The target is a DUF2007 domain-containing protein from unclassified Alphaproteobacteria.

Target sequence: MNLHSTEIRVGDSDLVLQMSRMREWLDSRRFEPAVFRYQHVDSSVVIQVDFAAEEQATAFAREFRGKLVR

Starting nanobody, numbered sequentially along the chain: QVQLVESGGGLVQAGDSLRLSCAASGRTSSILVLGWFRQALGKEREFVAVINLVFGRTYYTDSVKGRFTISRDNAKNTVYLQMNSLKPEDTAVYYCARSRDFDDAKYPSASEYDYWGQGTQVTVSS

Co-folded model of the target and the binder:
Amino acid sequence: MNLHSTEIRVGDSDLVLQMSRMREWLDSRRFEPAVFRYQHVDSSVVIQVDFAAEEQATAFAREFRGKLVR
Amino acid sequence: QVQLVESGGGLVQAGDSLRLSCAASGRTSSILVLGWFRQALGKEREFVAVINLVFGRTYYTDSVKGRFTISRDNAKNTVYLQMNSLKPEDTAVYYCARSRDFDDAKYPSASEYDYWGQGTQVTVSS
């Protein structure tokens, strides 16, 4: 299975707001991530969202100022 | 500064259902991931189920898949564990816990949870 991974870094204090925006954005487009995870790293939170479709991963990464991860 | 209180435990017969509740209070705006663990007498605490409250993503240990359902009530800051088709092996103290992190691709360990409730006893007799 080929998944297209995105990585977004946010400040700890922004986590709830950014995750809420991500859910709303995904729901409005009917995008369904295959994998979702996040973890705290130092003072930041790294959010990883994987998609089966590359187009969805590219659009998500652009919208949330993240990157595609190899 | 988060308090978690479990309720809904009790004594039931094999095949019965129970619904556990986990009520969260305090700084609930920081609660994004809640899980259920259980501990049988003389055993280590084991993972049961977890939910991410923003994305609604869930994960279950294999032994409860298809029988247990974790869910939330947004209006009450409450998470539920619906336990159907209970077996004597499900007898344990059930704990609600909060995790700072979430990963729906991995089986989470108890060490990833930093706030714990007091527990509620579930006893399933044959």

Every structure and binding outcome here is predicted from models of the complex, not measured.

## Two aspartates in CDR3

What happens if the binder's Asp101 changes to Asn and Asp103 to Tyr? Asp101 packs against target Gln39 and hydrogen-bonds to His40, while Asp103 rests on target Arg37.

The variant is about level by the score, so the starting design remains the running best. Asn101 keeps the same contacts, suggesting that they need no negative charge, and Tyr103 only grazes target Arg37 and Gln39.

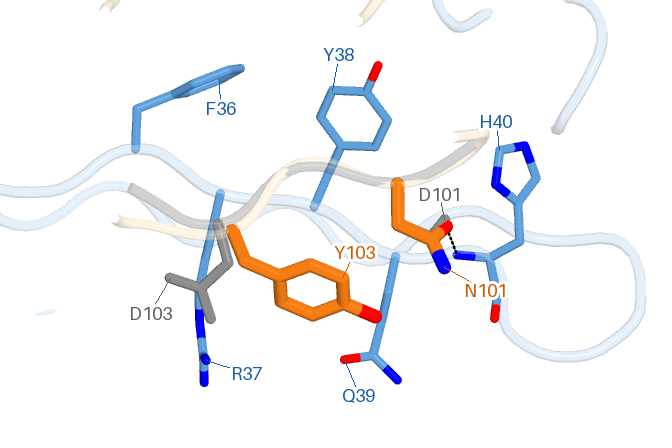
Asp101 to Asn and Asp103 to Tyr near target Arg37, Gln39 and His40, with old side chains gray, new ones orange and target residues blue. In every panel, a dashed line is a polar contact in that particular model; only those that persist from model to model count as bonds in the text.

## Larger side chains at the helix

How does the binder respond to Leu32 to Trp and Val54 to Leu? Leu32 lies against target Leu15 and Val16; Val54 meets target Met19 and Arg23.

The pair is predicted to impair binding greatly and is dropped. The binder cannot be placed reliably, perhaps because the added bulk crowds the target's helix.

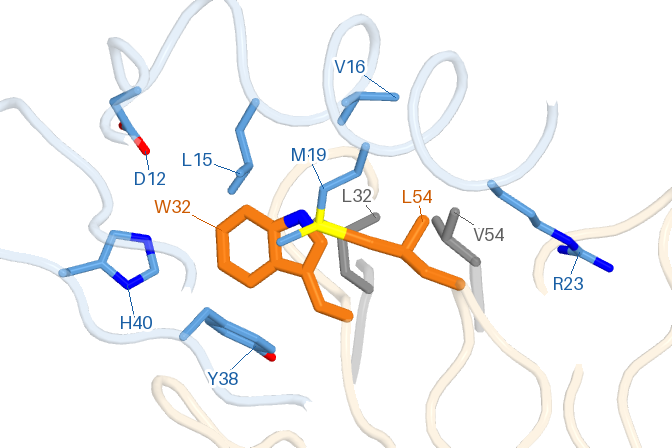
Leu32 to Trp and Val54 to Leu beside target Leu15, Val16, Met19 and Arg23.

## Rings at 52 and 103

What about Asn52 to His together with Asp103 to Tyr? Asn52 only brushes target Met19, Phe36 and Tyr38, and Asp103 leans on target Arg37.

This variant is superior by the score and becomes the running best. His52 packs against target Phe36 and Tyr38 and hydrogen-bonds to the latter, while binder Arg57 gains a salt bridge with target Glu32. Since Tyr103 makes only glancing contact, the likelier contributor is histidine, whose polar ring suits these aromatics, though it is not tested alone.

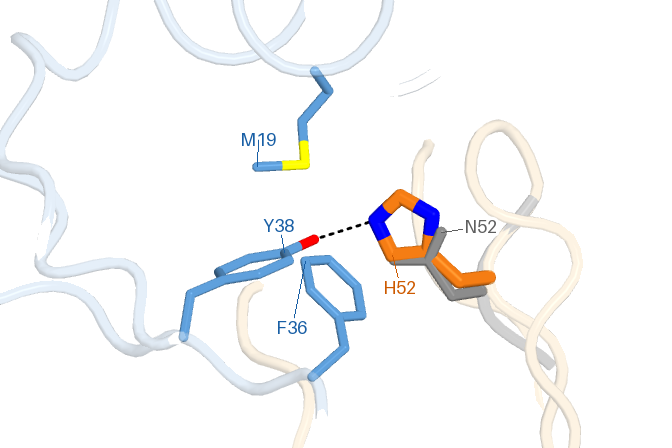
Asn52 to His among target Met19, Phe36 and Tyr38.

## Positions 99 and 105

Does it matter if Ser99 changes to Ala and Ala105 to Glu? In the running best, neither binder residue touches the target consistently.

Binding is predicted to be impaired, and the variant is set aside. Glu105 forms a salt bridge with target Arg37 and Ala99 makes no lasting contact, so the contacts do not explain the result. Ser99's hydroxyl might help shape the binder's loop.

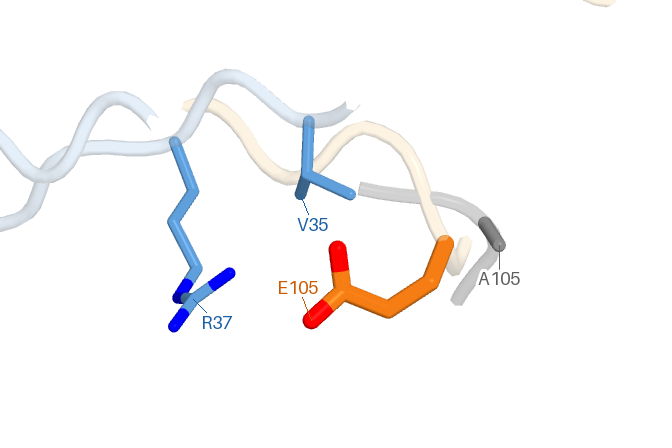
Ala105 to Glu near target Val35 and Arg37.

## Positions 28, 103 and 105

What if Ala105 to Glu comes with Thr28 to Val and Tyr103 to Ser? Thr28 and Ala105 have no persistent partner, and Tyr103 skims target Phe36, Arg37 and Gln39.

By the score this variant is far superior, and all three changes enter the running best. Glu105 again pairs with target Arg37 and now also packs on Val35. Ser103 touches lightly, and Val28 has no steady contact. Because the same salt bridge appeared in an inferior variant, it cannot be the whole explanation; the smaller Ser103 may let the loop settle closer.

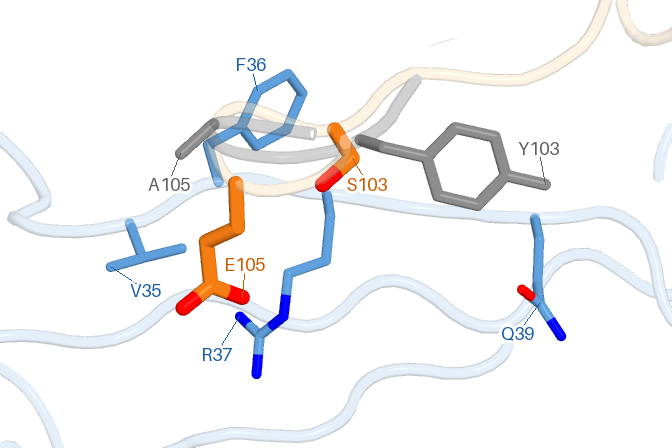
Tyr103 to Ser and Ala105 to Glu beside target Val35, Phe36, Arg37 and Gln39.

## The middle of CDR3

What follows from Phe102 to Leu and Asp104 to Phe? Phe102 packs on target Phe36 and Tyr38, and Asp104 on target Val35 and Phe36. Their backbones hydrogen-bond to those of Tyr38 and Phe36, respectively.

A large impairment of binding is predicted, so neither is kept. No dependable arrangement emerges. Losing an aromatic ring and a polar side chain may unsettle the loop's pairing with the target strand.

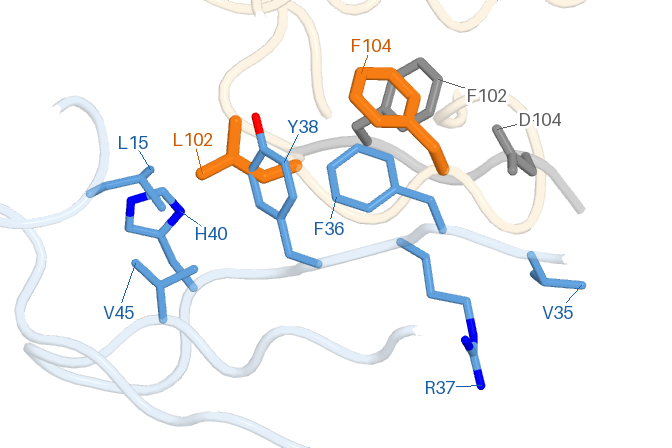
Phe102 to Leu and Asp104 to Phe, overlaid on the earlier pose near target Val35, Phe36 and Tyr38.

## Positions 52, 103 and 105

How do His52 to Asn, Ser103 to Asp and Glu105 to Leu fare? His52 engages target Met19, Phe36 and Tyr38, Ser103 grazes target Phe36 and Arg37, and Glu105 holds target Val35 and Arg37.

The variant is far inferior by the score and is discarded. Asn52 and Leu105 find no stable partners, and Asp103 makes only faint contacts. Binder Arg57 also loses target Glu32, and binder Val54 stops packing on target Arg23. With both salt bridges gone, the interface probably loosens broadly.

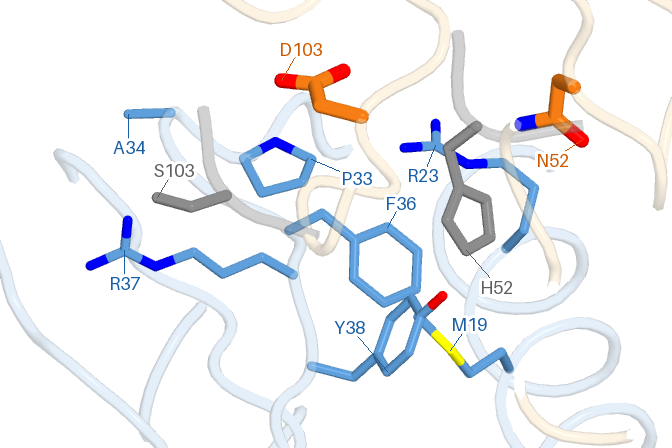
His52 to Asn and Ser103 to Asp near target Met19, Arg23, Phe36 and Tyr38.

## One change in each loop

What do Ser30 to Met, His52 to Leu and Arg100 to Asn do? Ser30 brushes target Val16, His52 hydrogen-bonds to target Tyr38, and Arg100 packs against and bonds to target His40.

Together they are predicted to impair binding severely and go no further. The binder's position becomes uncertain. Leucine cannot supply histidine's hydrogen bond, and asparagine lacks arginine's reach; either could matter.

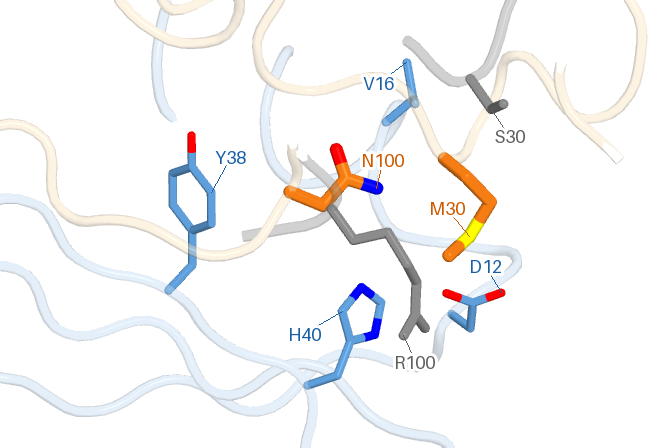
Arg100 to Asn and Ser30 to Met near target Asp12, Val16, Tyr38 and His40.

## Moving charges

What comes of Leu32 to Arg, Arg57 to Ser and Asp101 to Ser? Leu32 covers target Leu15 and Val16, and Asp101 meets target Gln39 and His40. Arg57 pairs with target Glu32, bonds to the backbone of Pro33 and Ala34, and packs on Phe36.

Far inferior by the score, this variant is left behind without a trustworthy placement. Plausibly, a charge suits the hydrophobic patch poorly, and serine is too short to replace Arg57.

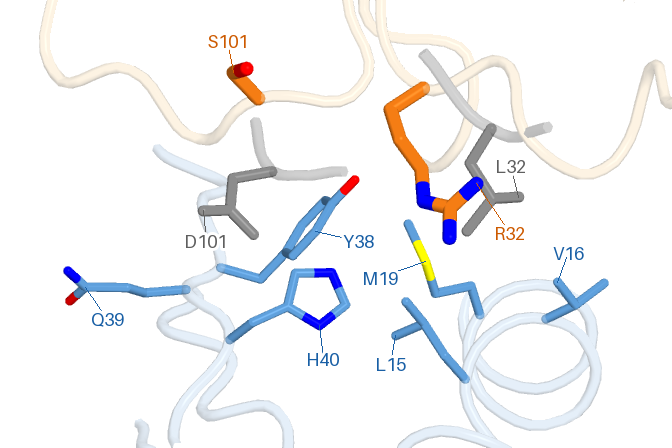
Leu32 to Arg and Asp101 to Ser near target Leu15, Val16, Gln39 and His40.

## A phenylalanine and two arginines

Where do Phe55 to Leu, Arg57 to Trp and Arg100 to Lys lead? Phe55 nestles among target Met19, Met22, Arg23, Leu26 and Phe36. Arg57 bonds to target Glu32, Pro33 and Ala34, and Arg100 to target His40.

They are predicted to impair binding sharply, and the running best stands. Leu55 and Trp57 each retain only target Phe36, while Lys100 still meets target His40. A new hydrogen bond from binder Ser29 to target Asp12 apparently cannot offset the poorly filled pocket and lost polar network.

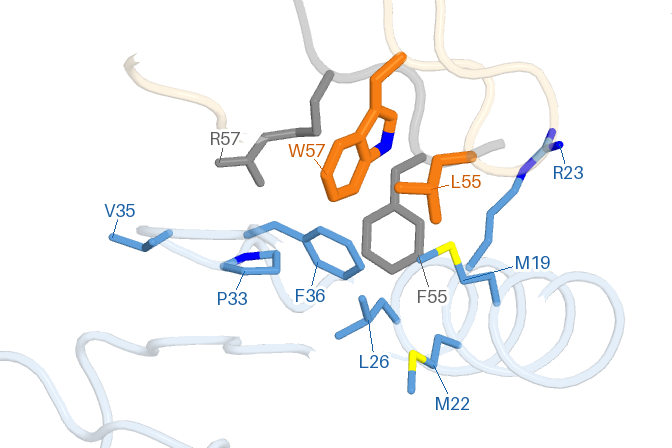
Phe55 to Leu and Arg57 to Trp near target Met19, Met22, Leu26, Pro33 and Phe36.

## Positions 32 and 101

How does Leu32 to Phe combine with Asp101 to Val? Leu32 sits on target Leu15 and Val16, and Asp101 hydrogen-bonds to target His40.

The combination is much inferior by the score and is not retained. The modelled complex is unreliable. Valine's side chain cannot hydrogen-bond as aspartate and asparagine can, and phenylalanine may fit the helix poorly.

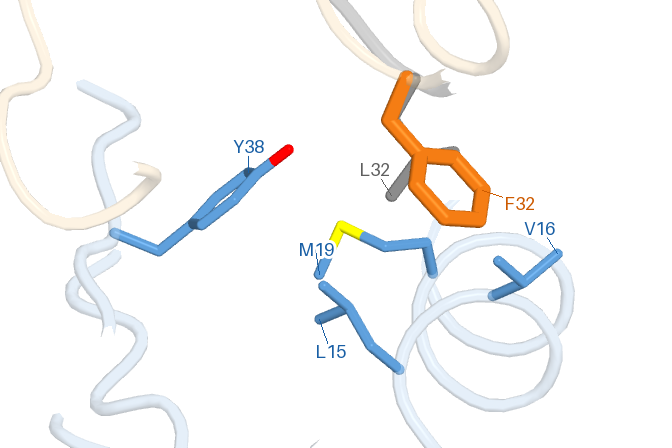
Leu32 to Phe, overlaid on the earlier pose by target Leu15, Val16 and Met19.

## Positions 100, 101 and 103

What is the effect of Arg100 to Glu, Asp101 to Asn and Ser103 to Tyr? The first two engage target His40, and Ser103 lightly meets target Phe36 and Arg37.

Predicted binding is heavily impaired, and the variant is dropped with its placement unresolved. Asn101 and Tyr103 were tolerated together in the starting design, which points toward the charge reversal at 100, although tyrosine may fit less well now.

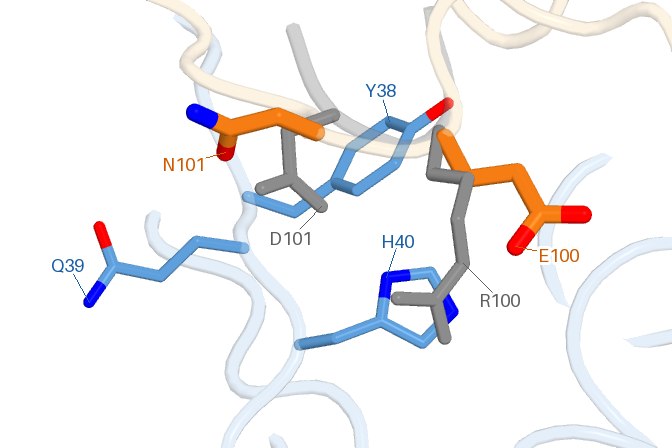
Asp101 to Asn and Arg100 to Glu, overlaid on the earlier pose by target Gln39 and His40.

## Positions 32, 55 and 104

What happens with Leu32 to Pro, Phe55 to Tyr and Asp104 to Leu? Leu32 contacts target Leu15 and Val16, Phe55 fills the pocket between target helix and strand, and Asp104 bonds to target Phe36.

This set proves far inferior by the score and is rejected. No convincing complex forms. Proline could distort CDR1, tyrosine could bury an unpaired hydroxyl, and leucine lacks aspartate's polar group.

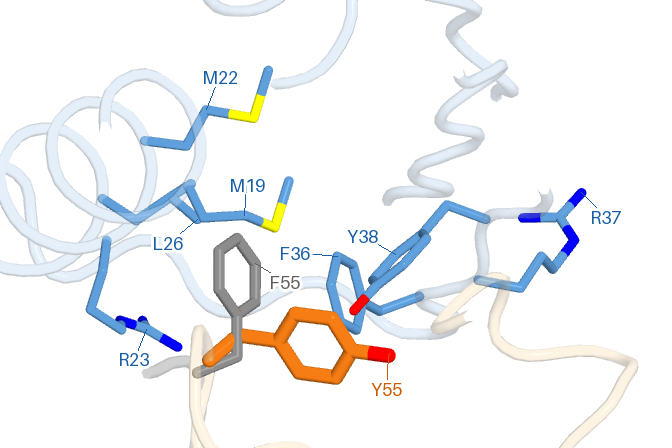
Phe55 to Tyr, overlaid on the earlier pose among target Met19, Met22, Leu26 and Phe36.

## Around target Phe36

How do His52 to Phe, Arg57 to Val and Asp104 to Thr behave? All three original residues pack on target Phe36, and each makes hydrogen bonds to the target.

The changes are predicted to impair binding markedly, so none stays. The binder's orientation is doubtful, possibly because phenylalanine and valine offer packing without the polar groups that help align it.

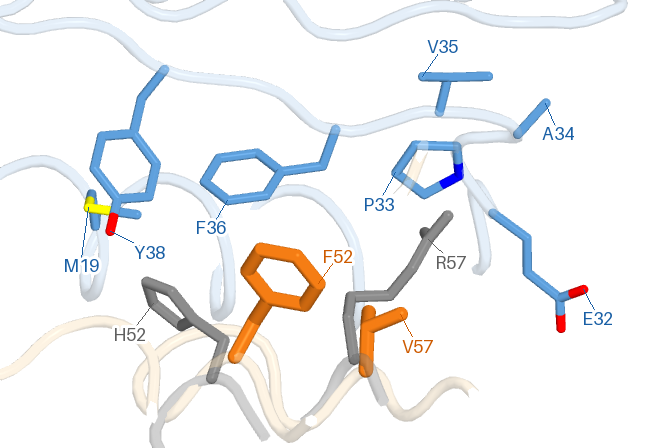
Arg57 to Val and His52 to Phe near target Glu32, Phe36 and Tyr38.

## Aliphatic residues at 52 and 100

What about His52 to Ile and Arg100 to Leu? His52 touches target Met19, Phe36 and Tyr38, and Arg100 holds target His40.

The score rates the variant far inferior, leaving the running best unchanged. Ile52 keeps only target Phe36, and Leu100 trades target His40 for a backbone hydrogen bond to Tyr38. Binder Leu32 and Val33 now pack on that tyrosine, but this seems a poor substitute for the lost side-chain hydrogen bonds.

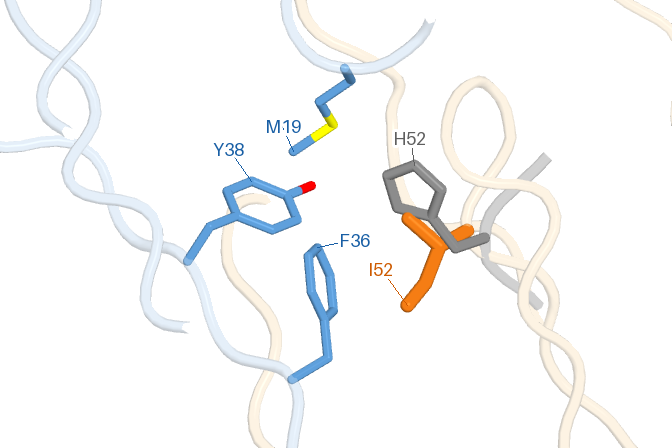
His52 to Ile beside target Met19, Phe36 and Tyr38.

## The two arginines

What results from Arg57 to Leu and Arg100 to Ile? These binder residues reach opposite ends of the target's strand, at Glu32 and His40.

Binding is predicted to be strongly impaired, and both arginines stay. The variant has no well-defined position, probably because hydrocarbon side chains cannot reproduce those polar anchors.

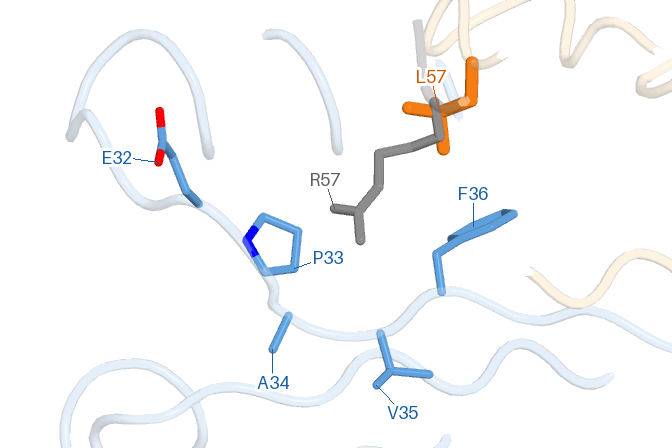
Arg57 to Leu near target Glu32, Pro33, Ala34 and Phe36.

## Two leucines and a glycine

What do His52 to Leu, Phe55 to Leu and Asp101 to Gly bring? Both rings pack on target Met19 and Phe36, while Asp101 bonds to target His40.

By the score the result is greatly inferior, and it is not adopted. Its geometry is uncertain. The leucines may underfill the space between helix and strand, and glycine may loosen CDR3.

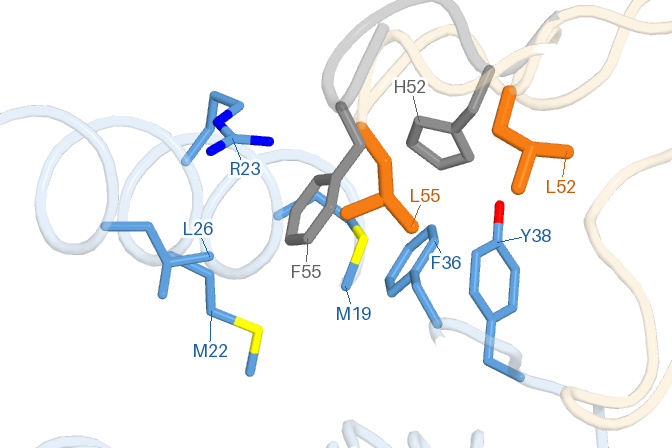
Phe55 to Leu and His52 to Leu, overlaid on the earlier pose by target Met19, Phe36 and Tyr38.

## The salt bridges

How does the complex take Arg57 to Glu and Glu105 to Gly? Arg57 pairs with target Glu32, and Glu105 with target Arg37.

These changes are predicted to impair binding substantially and are dropped. No credible fit is found. Neither original pairing is possible, and Glu57 would likely repel target Glu32.

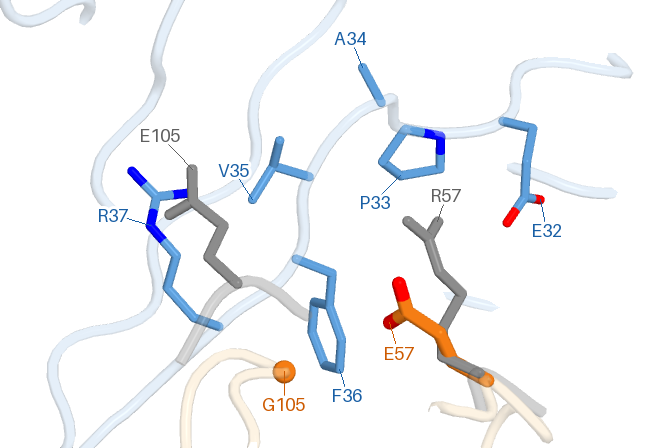
Arg57 to Glu and Glu105 to Gly, overlaid on the earlier pose by target Glu32 and Arg37.

## Near target Tyr38

What if Val33 changes to Phe and Phe102 to Asp? Binder Val33 just reaches target Tyr38, while Phe102 packs on that residue and on Phe36.

The variant is far inferior by the score and is not kept. The binder cannot be located with confidence. Aspartate probably suits this aromatic surface poorly, and Phe33 may crowd it.

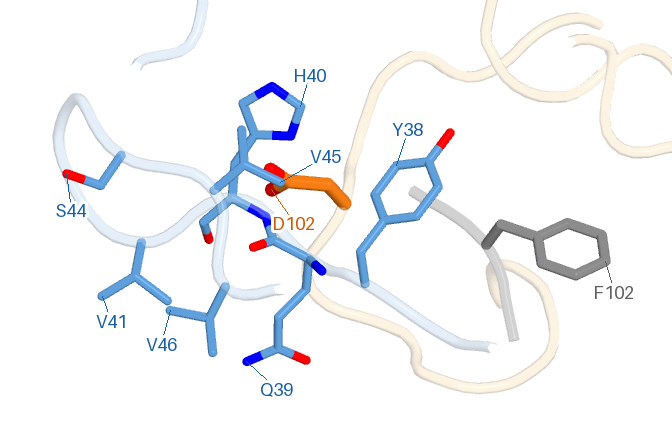
Phe102 to Asp, overlaid on the earlier pose near target Tyr38, Gln39 and His40.

## The design and its target

The best design overall carries Thr28 to Val, Asn52 to His, Asp103 to Ser and Ala105 to Glu. It is far superior to the start by the score, and its interface is modelled with confidence.

Final sequence: QVQLVESGGGLVQAGDSLRLSCAASGRVSSILVLGWFRQALGKEREFVAVIHLVFGRTYYTDSVKGRFTISRDNAKNTVYLQMNSLKPEDTAVYYCARSRDFSDEKYPSASEYDYWGQGTQVTVSS

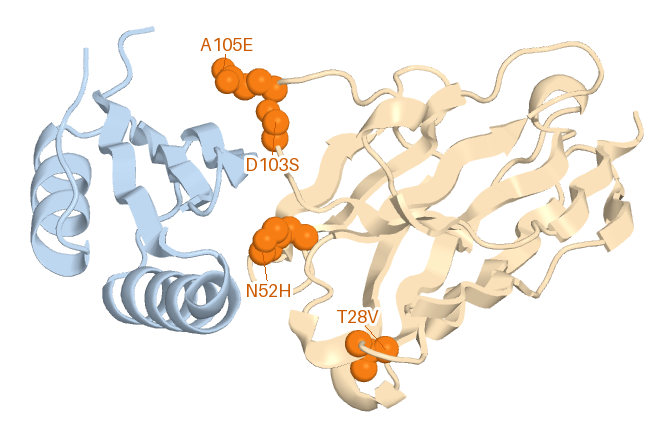
The final complex, with target pale blue, binder pale orange and side chains that differ from the start as orange spheres.

Because changes always came in groups, individual preferences are inferences. On the binder, the predictions favor Leu32 and Val54 against the target's helix, Phe55 in the hydrophobic pocket between helix and strand, and His52 as a hydrogen-bonding ring beside target Tyr38. Along the strand they favor aromatic Phe102 and polar Asp104, both paired with the target's backbone, with a small serine between them. Arg100 and a hydrogen-bonding Asp101, or perhaps Asn, suit target His40, while Arg57 and Glu105 complement target Glu32 and Arg37.

The predictions argue against adding bulk or charge at binder position 32, removing the rings at 52, 55 or 102, reversing the arginines' charges, and exchanging polar anchors for hydrophobic side chains.